Interviewer: What is the target, and where does the binder sit?

Designer: It is a phosphoribosyltransferase domain-containing protein from Alistipes sp. The site is a largely nonpolar strand flanked by helices and loops. Our 66-residue minibinder pairs its second strand with that strand and lays its first helix alongside.

Interviewer: The target sequence is: MGELLGEKLLHCGIYDDVDIIIPVPLHPFKRWKRGYNQAEIIAREVGKVLRKPVNASLLIRKRYTKSQTKKDALQREKNVSGAFRVRFDYLLKGRHVLLIDDVLTTGATLGACALEILSVEGCRVSFATLAFAE

The starting binder is: MKRKLKIKIEGDDKDGEILLEKVKKVVEKVPEIVEEKENTNLSFVFLFLKNGKTYLVTAEYTNEKN

Predicted structure:
């Protein structure tokens, strides 16, 4: 299915200037249970179609803890923005990032990821996902 | 922050309309979170597969660009 997403993105023609593709990191608890990140698989398929590099190590989720979960349950902007971190942010300066997720869960997750990436000077963010979860 | 939302959908039926509304709610949330950041040029592509049909929703925010 990532090939289909990549073909649709290529057909749009407005993503030719994407510099790098980053999968949304899976929540640590879900990664432990599943053993893989589907968003990463999709992102690599998209990268093949668009001929763009994929880096699954630049955006990470912070470790899952009960205290972080409680803060996330409070739904504060700062608590949600604390769920993610950009590693090696110098690699993203001035770049157009394509953020890939396999299932769109909430706008809060997208916003938290976008906030961290956009904190890097000159970044642009585009999102692509295969499905919408309620 | 001054933003222009442009959104369109391929897959213009009842299921596509439902998807568009859900996507719009998600897309509108992001500017509330990131409005104080410099580069607020955001774009979104959602590919949804339902009952063998493909729906593509594209949305973008730009700063006062015509």
């Amino acid at each position: 299915m990532g090939e289909l997403l990549g073909e649709k993105l290529l057909h749009c023609g407005i993503y030719d200037d994407v510099d790098i593709i980053i999968p949304v990191p899976l929540h640590p608890f879900k990664r432990w249970k599943r053993g893989y990140n589907q968003a990463e698989i999709i992102a690599r398929e998209v990268g093949k179609v668009l001929r763009k590099p994929v880096n699954a190590s630049l955006l990470i989720r912070k470790r899952y803890t009960k205290s972080q979960t409680k803060k996330d349950a409070l739904q504060r902007e700062k608590n949600v923005s604390g769920a993610f971190r950009v590693r090696f942010d110098y690699l993203l300066k001035g770049r157009h990032v394509l953020l890939i997720d396999d299932v769109l869960t909430t706008g809060a997750t997208l916003g938290a990821c976008a906030l961290e990436i956009l904190s890097v000077e000159g970044c642009r963010v585009s999102f692509a996902t295969l499905a919408f979860a309620e | 922050m001054k933003r222009k939302l442009k959104i369109k959908i391929e897959g213009d039926d009842k299921d596509g309309e439902i998807l568009l509304e859900k996507v719009k709610k998600v897309v509108e949330k992001v500017p509330e979170i990131v409005e104080e950041k410099e580069n607020t040029n955001l774009s979104f592509v959602f590919l949804f597969l339902k009952n063998g049909k493909t729906y593509l929703v594209t949305a973008e925010y730009t700063n006062e660009k015509n």

How should I read the results?

Designer: Every structure, and every gain, loss or lack of change, is computed rather than measured. Mutations are in the binder, and each variant is compared with its parent, the best design so far.

Interviewer: What does V26A+L47M do?

Designer: Predicted binding is about the same, so the parent stays. In the helix, the smaller Ala26 only grazes target Leu104 and Gly107, where valine packed. In the strand, Met47 loses target Lys8 but keeps the neighbouring leucines and the backbone hydrogen bonds.

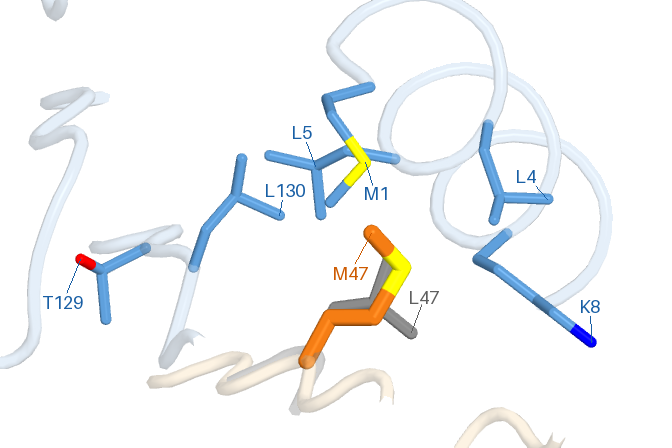
L47M, old side chain gray and new orange, with target residues including Leu4, Leu5 and Leu130 in blue. Each close-up shows one of several predicted models, with close polar atoms joined by dashes; only those that persist from model to model count as bonds in the text.

Interviewer: And E32F, in the helix?

Designer: It is predicted to leave binding unchanged and is not kept. Neither glutamate nor phenylalanine steadily touches the target, although binder Leu42 gains contact with target Val125.

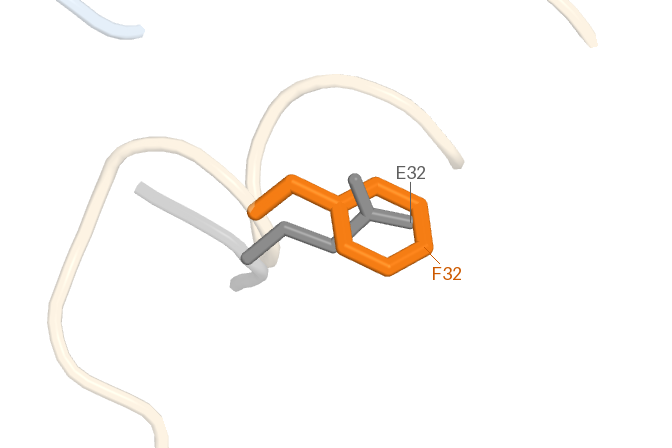
E32F, with no target residue near enough to draw.

Interviewer: What about V26S+V34I?

Designer: The prediction is level with the parent, which stays. Polar Ser26 keeps target Leu104 but loses Gly107. Further along the helix, the larger Ile34 keeps target Leu115 and trades Leu118 for Gly111.

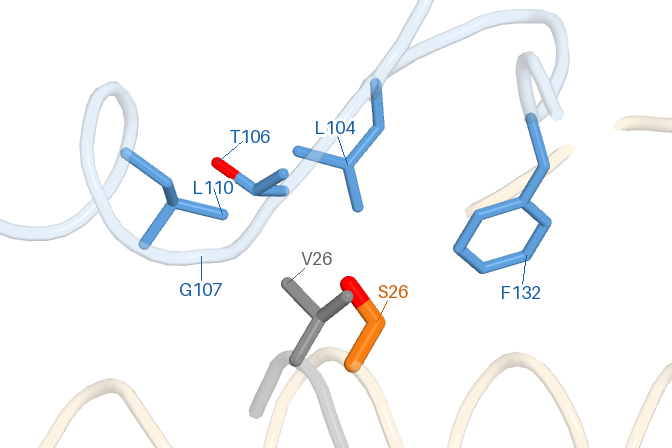
V26S beside target Leu104, Thr106 and Gly107.

Interviewer: How does I33G+F48Y fare?

Designer: It is predicted to weaken binding and is dropped. Ile33 lay against target Ala108, Gly111 and Leu115, and Phe48 against Ala131, but the variant cannot be placed reliably. Glycine may loosen the helix, or tyrosine's hydroxyl may fit poorly; their effects cannot be separated.

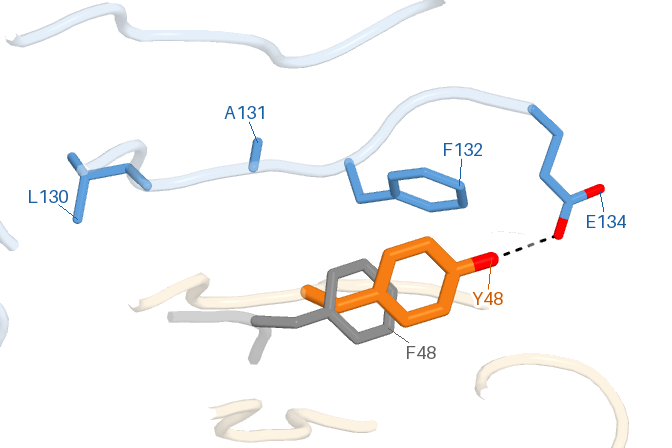
F48Y near target Ala131, Phe132 and Glu134.

Interviewer: What happens with K22R+F46K?

Designer: Binding is predicted to weaken, so the parent stands. Lys22 touched target Phe132 and formed a salt bridge with Glu134, while Phe46 rested on target Leu104 and Thr129. The new arrangement is uncertain, but putting a charge in place of that ring is a plausible cost.

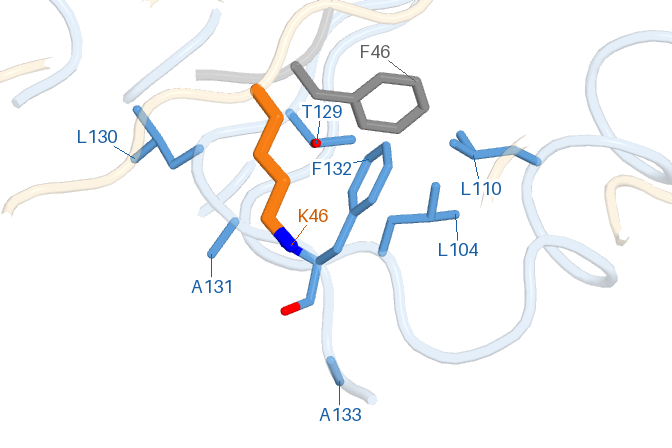
F46K among target Leu104, Leu110 and Thr129.

Interviewer: And V45L, in the second strand?

Designer: This mutation is predicted to strengthen binding, giving a new parent. Leucine keeps valine's contacts with target Leu9 and Tyr15 and its backbone bonds to Phe127 and Thr129, and also reaches Lys8. The extra carbon probably fills space against that target helix. Elsewhere, binder Val30 gains target Phe127.

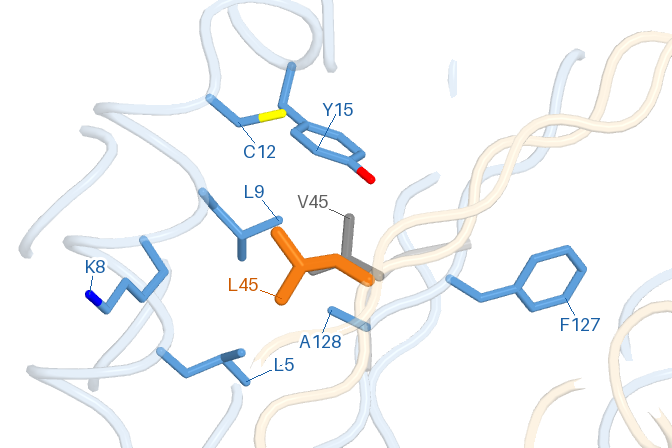
V45L facing target Lys8, Leu9 and Tyr15.

Interviewer: What does F48I do?

Designer: It too is predicted to strengthen binding, and is carried forward. Phenylalanine sat against target Ala131 and Ala133, whereas isoleucine only brushes those and Leu104. The contacts do not explain the gain, though branching close to the backbone generally suits a strand.

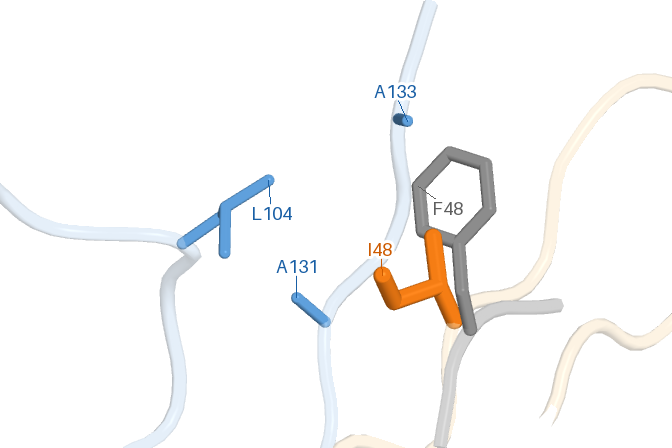
F48I with target Leu104, Ala131 and Ala133.

Interviewer: How about I33S+S43P+L49F?

Designer: The combination is predicted to weaken binding greatly and is discarded. The binder shifts, and Ser33 loses isoleucine's hold on the target helix. Pro43 only skims target Ser126, giving up serine's hydrogen bonds to Tyr15 and Phe127. Phe49 bonds to the backbone of target Leu130 instead of Ala131 and Ala133. Disturbed strand pairing is a likely cause, but no single mutation can be blamed.

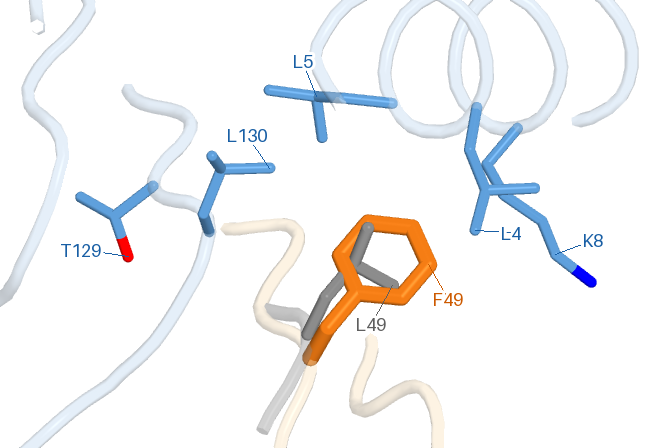
L49F near target Leu4, Leu5, Lys8 and Leu130, with the old binder laid onto the new pose.

Interviewer: And F46R?

Designer: Binding is predicted to weaken sharply, and the parent stays. With the ring that covered target Leu104 and Thr129 gone, no dependable pose emerges. This echoes the variant containing F46K and suggests that the patch suits a nonpolar group better than a positive charge.

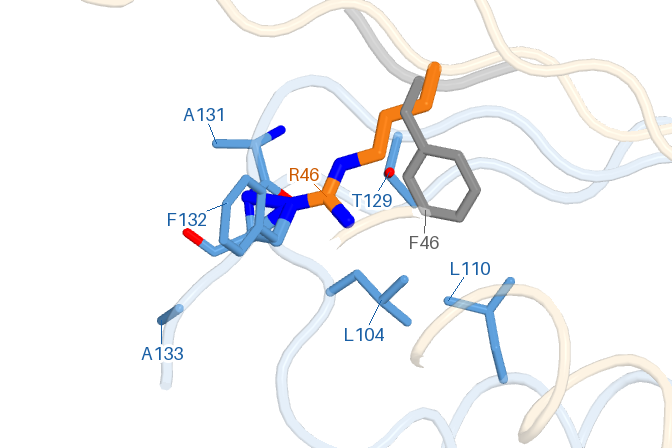
F46R among target Leu104, Leu110 and Thr129.

Interviewer: What does L49F do alone?

Designer: It makes little predicted difference and is not adopted. Like leucine, phenylalanine touches target Phe132 and bonds through its backbone to Ala131 and Ala133. It adds target Met1, Leu4 and Leu130, so broader contact need not mean a better design.

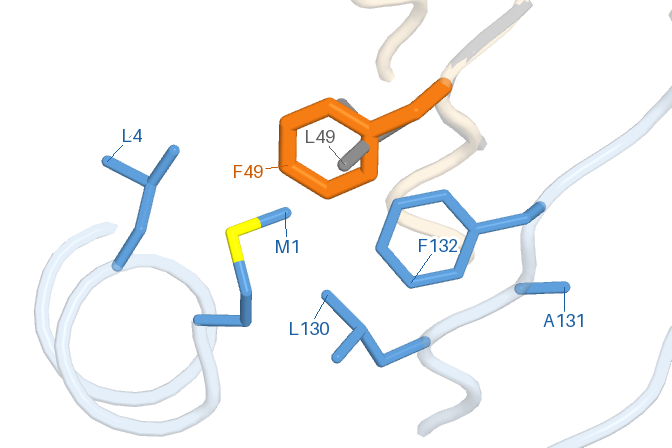
L49F beside target Met1, Leu4, Leu130 and Phe132.

Interviewer: What about K37L, in the loop after the helix?

Designer: It is predicted to weaken binding considerably and is dropped. Both side chains touch target Leu118, so the local contact offers no explanation. Elsewhere the strand gains hydrogen bonds, while binder Lys22, Val26 and Val34 lose target Leu104, Thr106 and Ala114, respectively. The helix may be seated less well.

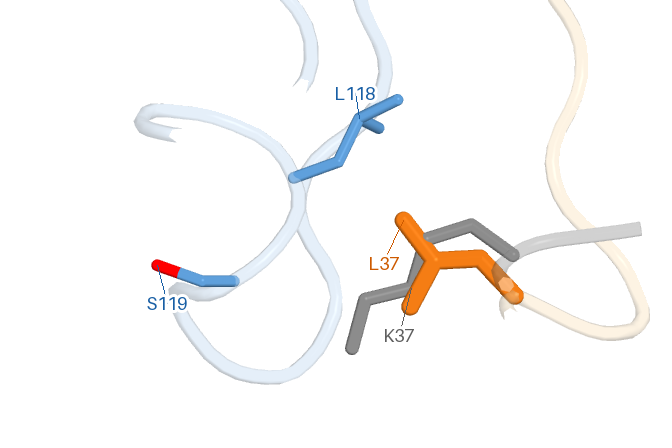
K37L next to target Leu118 and Ser119.

Interviewer: How does K22R+N51G compare?

Designer: The pair is predicted to strengthen binding and becomes the parent. Arg22 keeps lysine's packing against target Leu104 and adds a hydrogen bond to its backbone, a job that suits arginine's long, donor-rich side chain. Binder position 51, in a loop, has no steady contact before or after, but glycine could ease a turn, so either mutation may contribute.

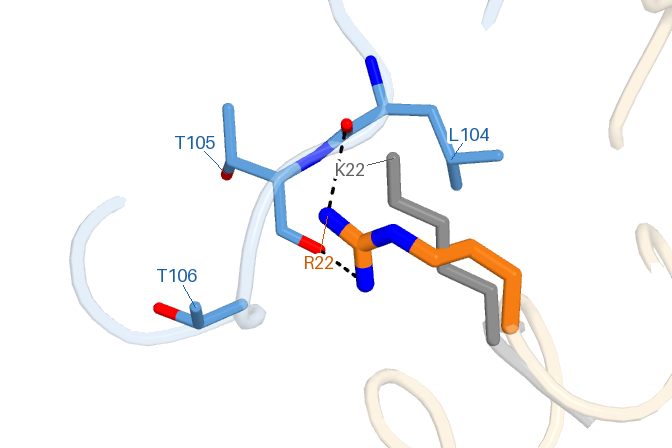
K22R beside target Leu104, Thr105 and Thr106.

Interviewer: And P31G, within the helix?

Designer: Binding is predicted to strengthen, and the mutation is kept. Neither residue steadily touches the target, but binder Glu36 gains target Leu115 while binder Val26 loses Gly107. The effect looks indirect: removing proline's rigid ring may let the helix settle differently.

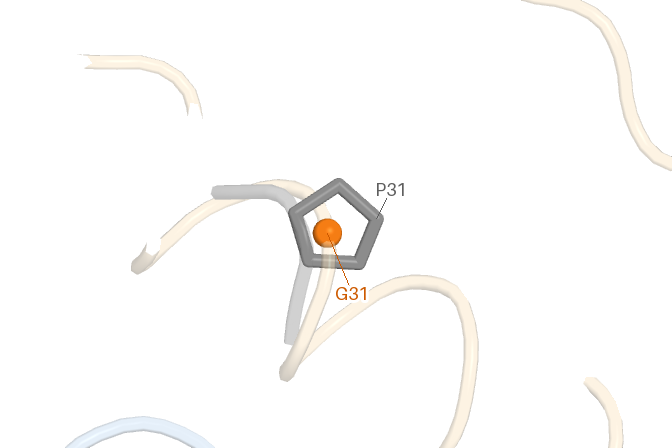
P31G, with no target residue close enough to show.

Interviewer: What comes of V23A+I33S+L49F?

Designer: Together they are predicted to strengthen binding, and all are carried forward. Ala23 grazes target Leu104, as valine did. Ser33 keeps target Gly111 but gives up Ala108 and Leu115. Phe49 adds target Met1, Leu4 and Leu130 with its backbone pairing intact. Since L49F alone was neutral in an earlier parent, the ring cannot simply take the credit.

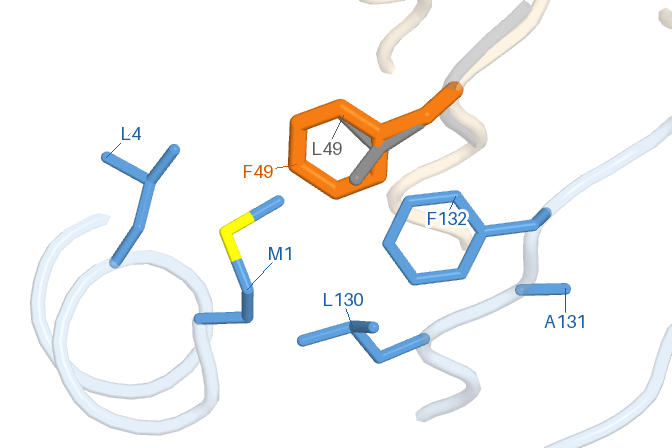
L49F with target Met1, Leu4, Leu130 and Phe132.

Interviewer: And L42W, in the second strand?

Designer: It is predicted to weaken binding markedly, so leucine stays. Leu42 rested on target Phe127, whereas tryptophan just skims Leu118 and Val125. Binder Arg22 also loses target Leu104, and binder Lys29 loses Gly107. The bulky ring probably fits poorly and disturbs the helix, despite new contacts along the strand.

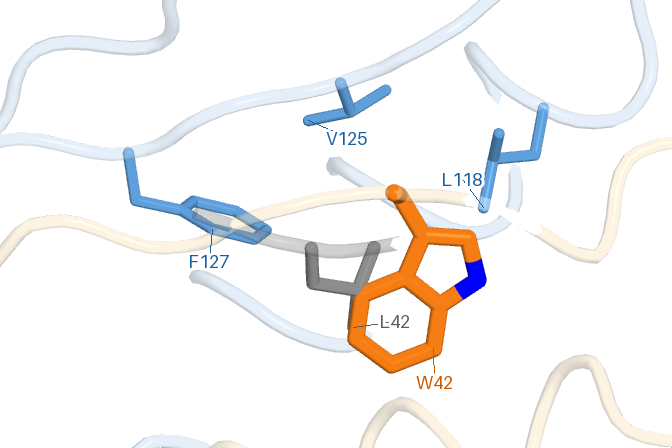
L42W near target Leu118, Val125 and Phe127.

Interviewer: What does S43P do alone?

Designer: Predicted binding holds about steady, and the parent is retained. Proline keeps target Tyr15 and the backbone bond to Phe127, presumably through its carbonyl, and adds Ile14 and Ser126. This variant contains all of I33S+S43P+L49F, so that combination's earlier cost seems to depend on the surrounding sequence.

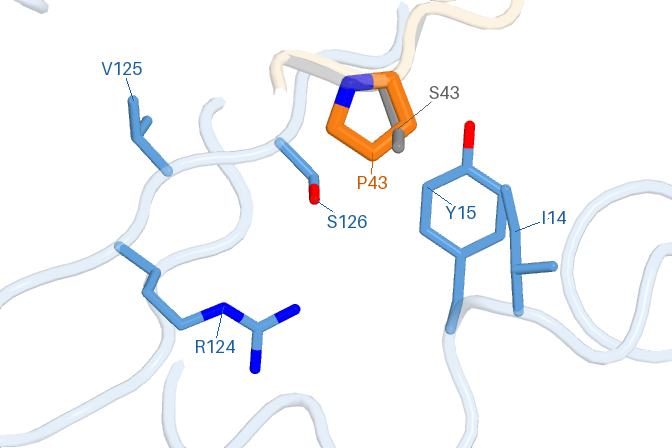
S43P beside target Ile14, Tyr15 and Ser126.

Interviewer: Which design is best overall?

Designer: The one carrying K22R+V23A+P31G+I33S+V45L+F48I+L49F+N51G. These mutations are predicted to strengthen binding greatly over the start, with a confidently modelled interface.

Its sequence is: MKRKLKIKIEGDDKDGEILLERAKKVVEKVGESVEEKENTNLSFLFLIFKGGKTYLVTAEYTNEKN

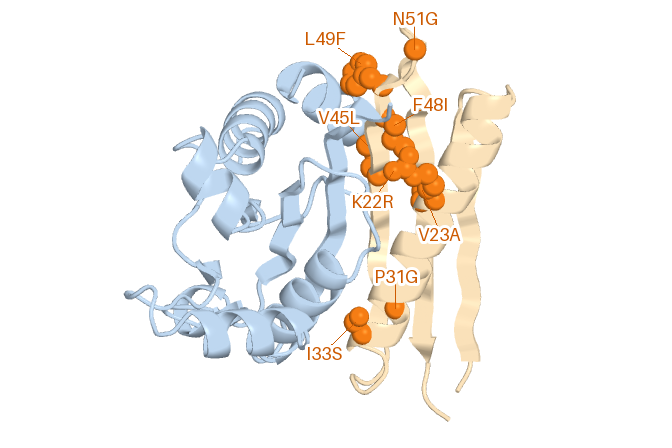
The final complex, target pale blue and binder pale orange, with side chains that differ from the start as orange spheres.

Interviewer: So what does this target want from a binder?

Designer: The predictions favor a strand whose positions 43, 45, 47 and 49 pair with the target backbone from Phe127 to Ala133. Its side chains should be mostly nonpolar and suitably sized: leucine at 42 and 45, phenylalanine at 46 and isoleucine at 48. Position 47 appears to accept leucine or methionine, and 49 leucine or phenylalanine.

Alongside, they favor a helix without proline at 31, with binder Val30 and Val34 against the target helix. Binder Arg22, reaching the backbone of target Leu104, belongs to the favored design, though its contribution is not isolated. In the binder's following loop, lysine is preferred to leucine at 37. Avoid positive charge at 46, tryptophan at 42, and combinations that shift the strand pairing.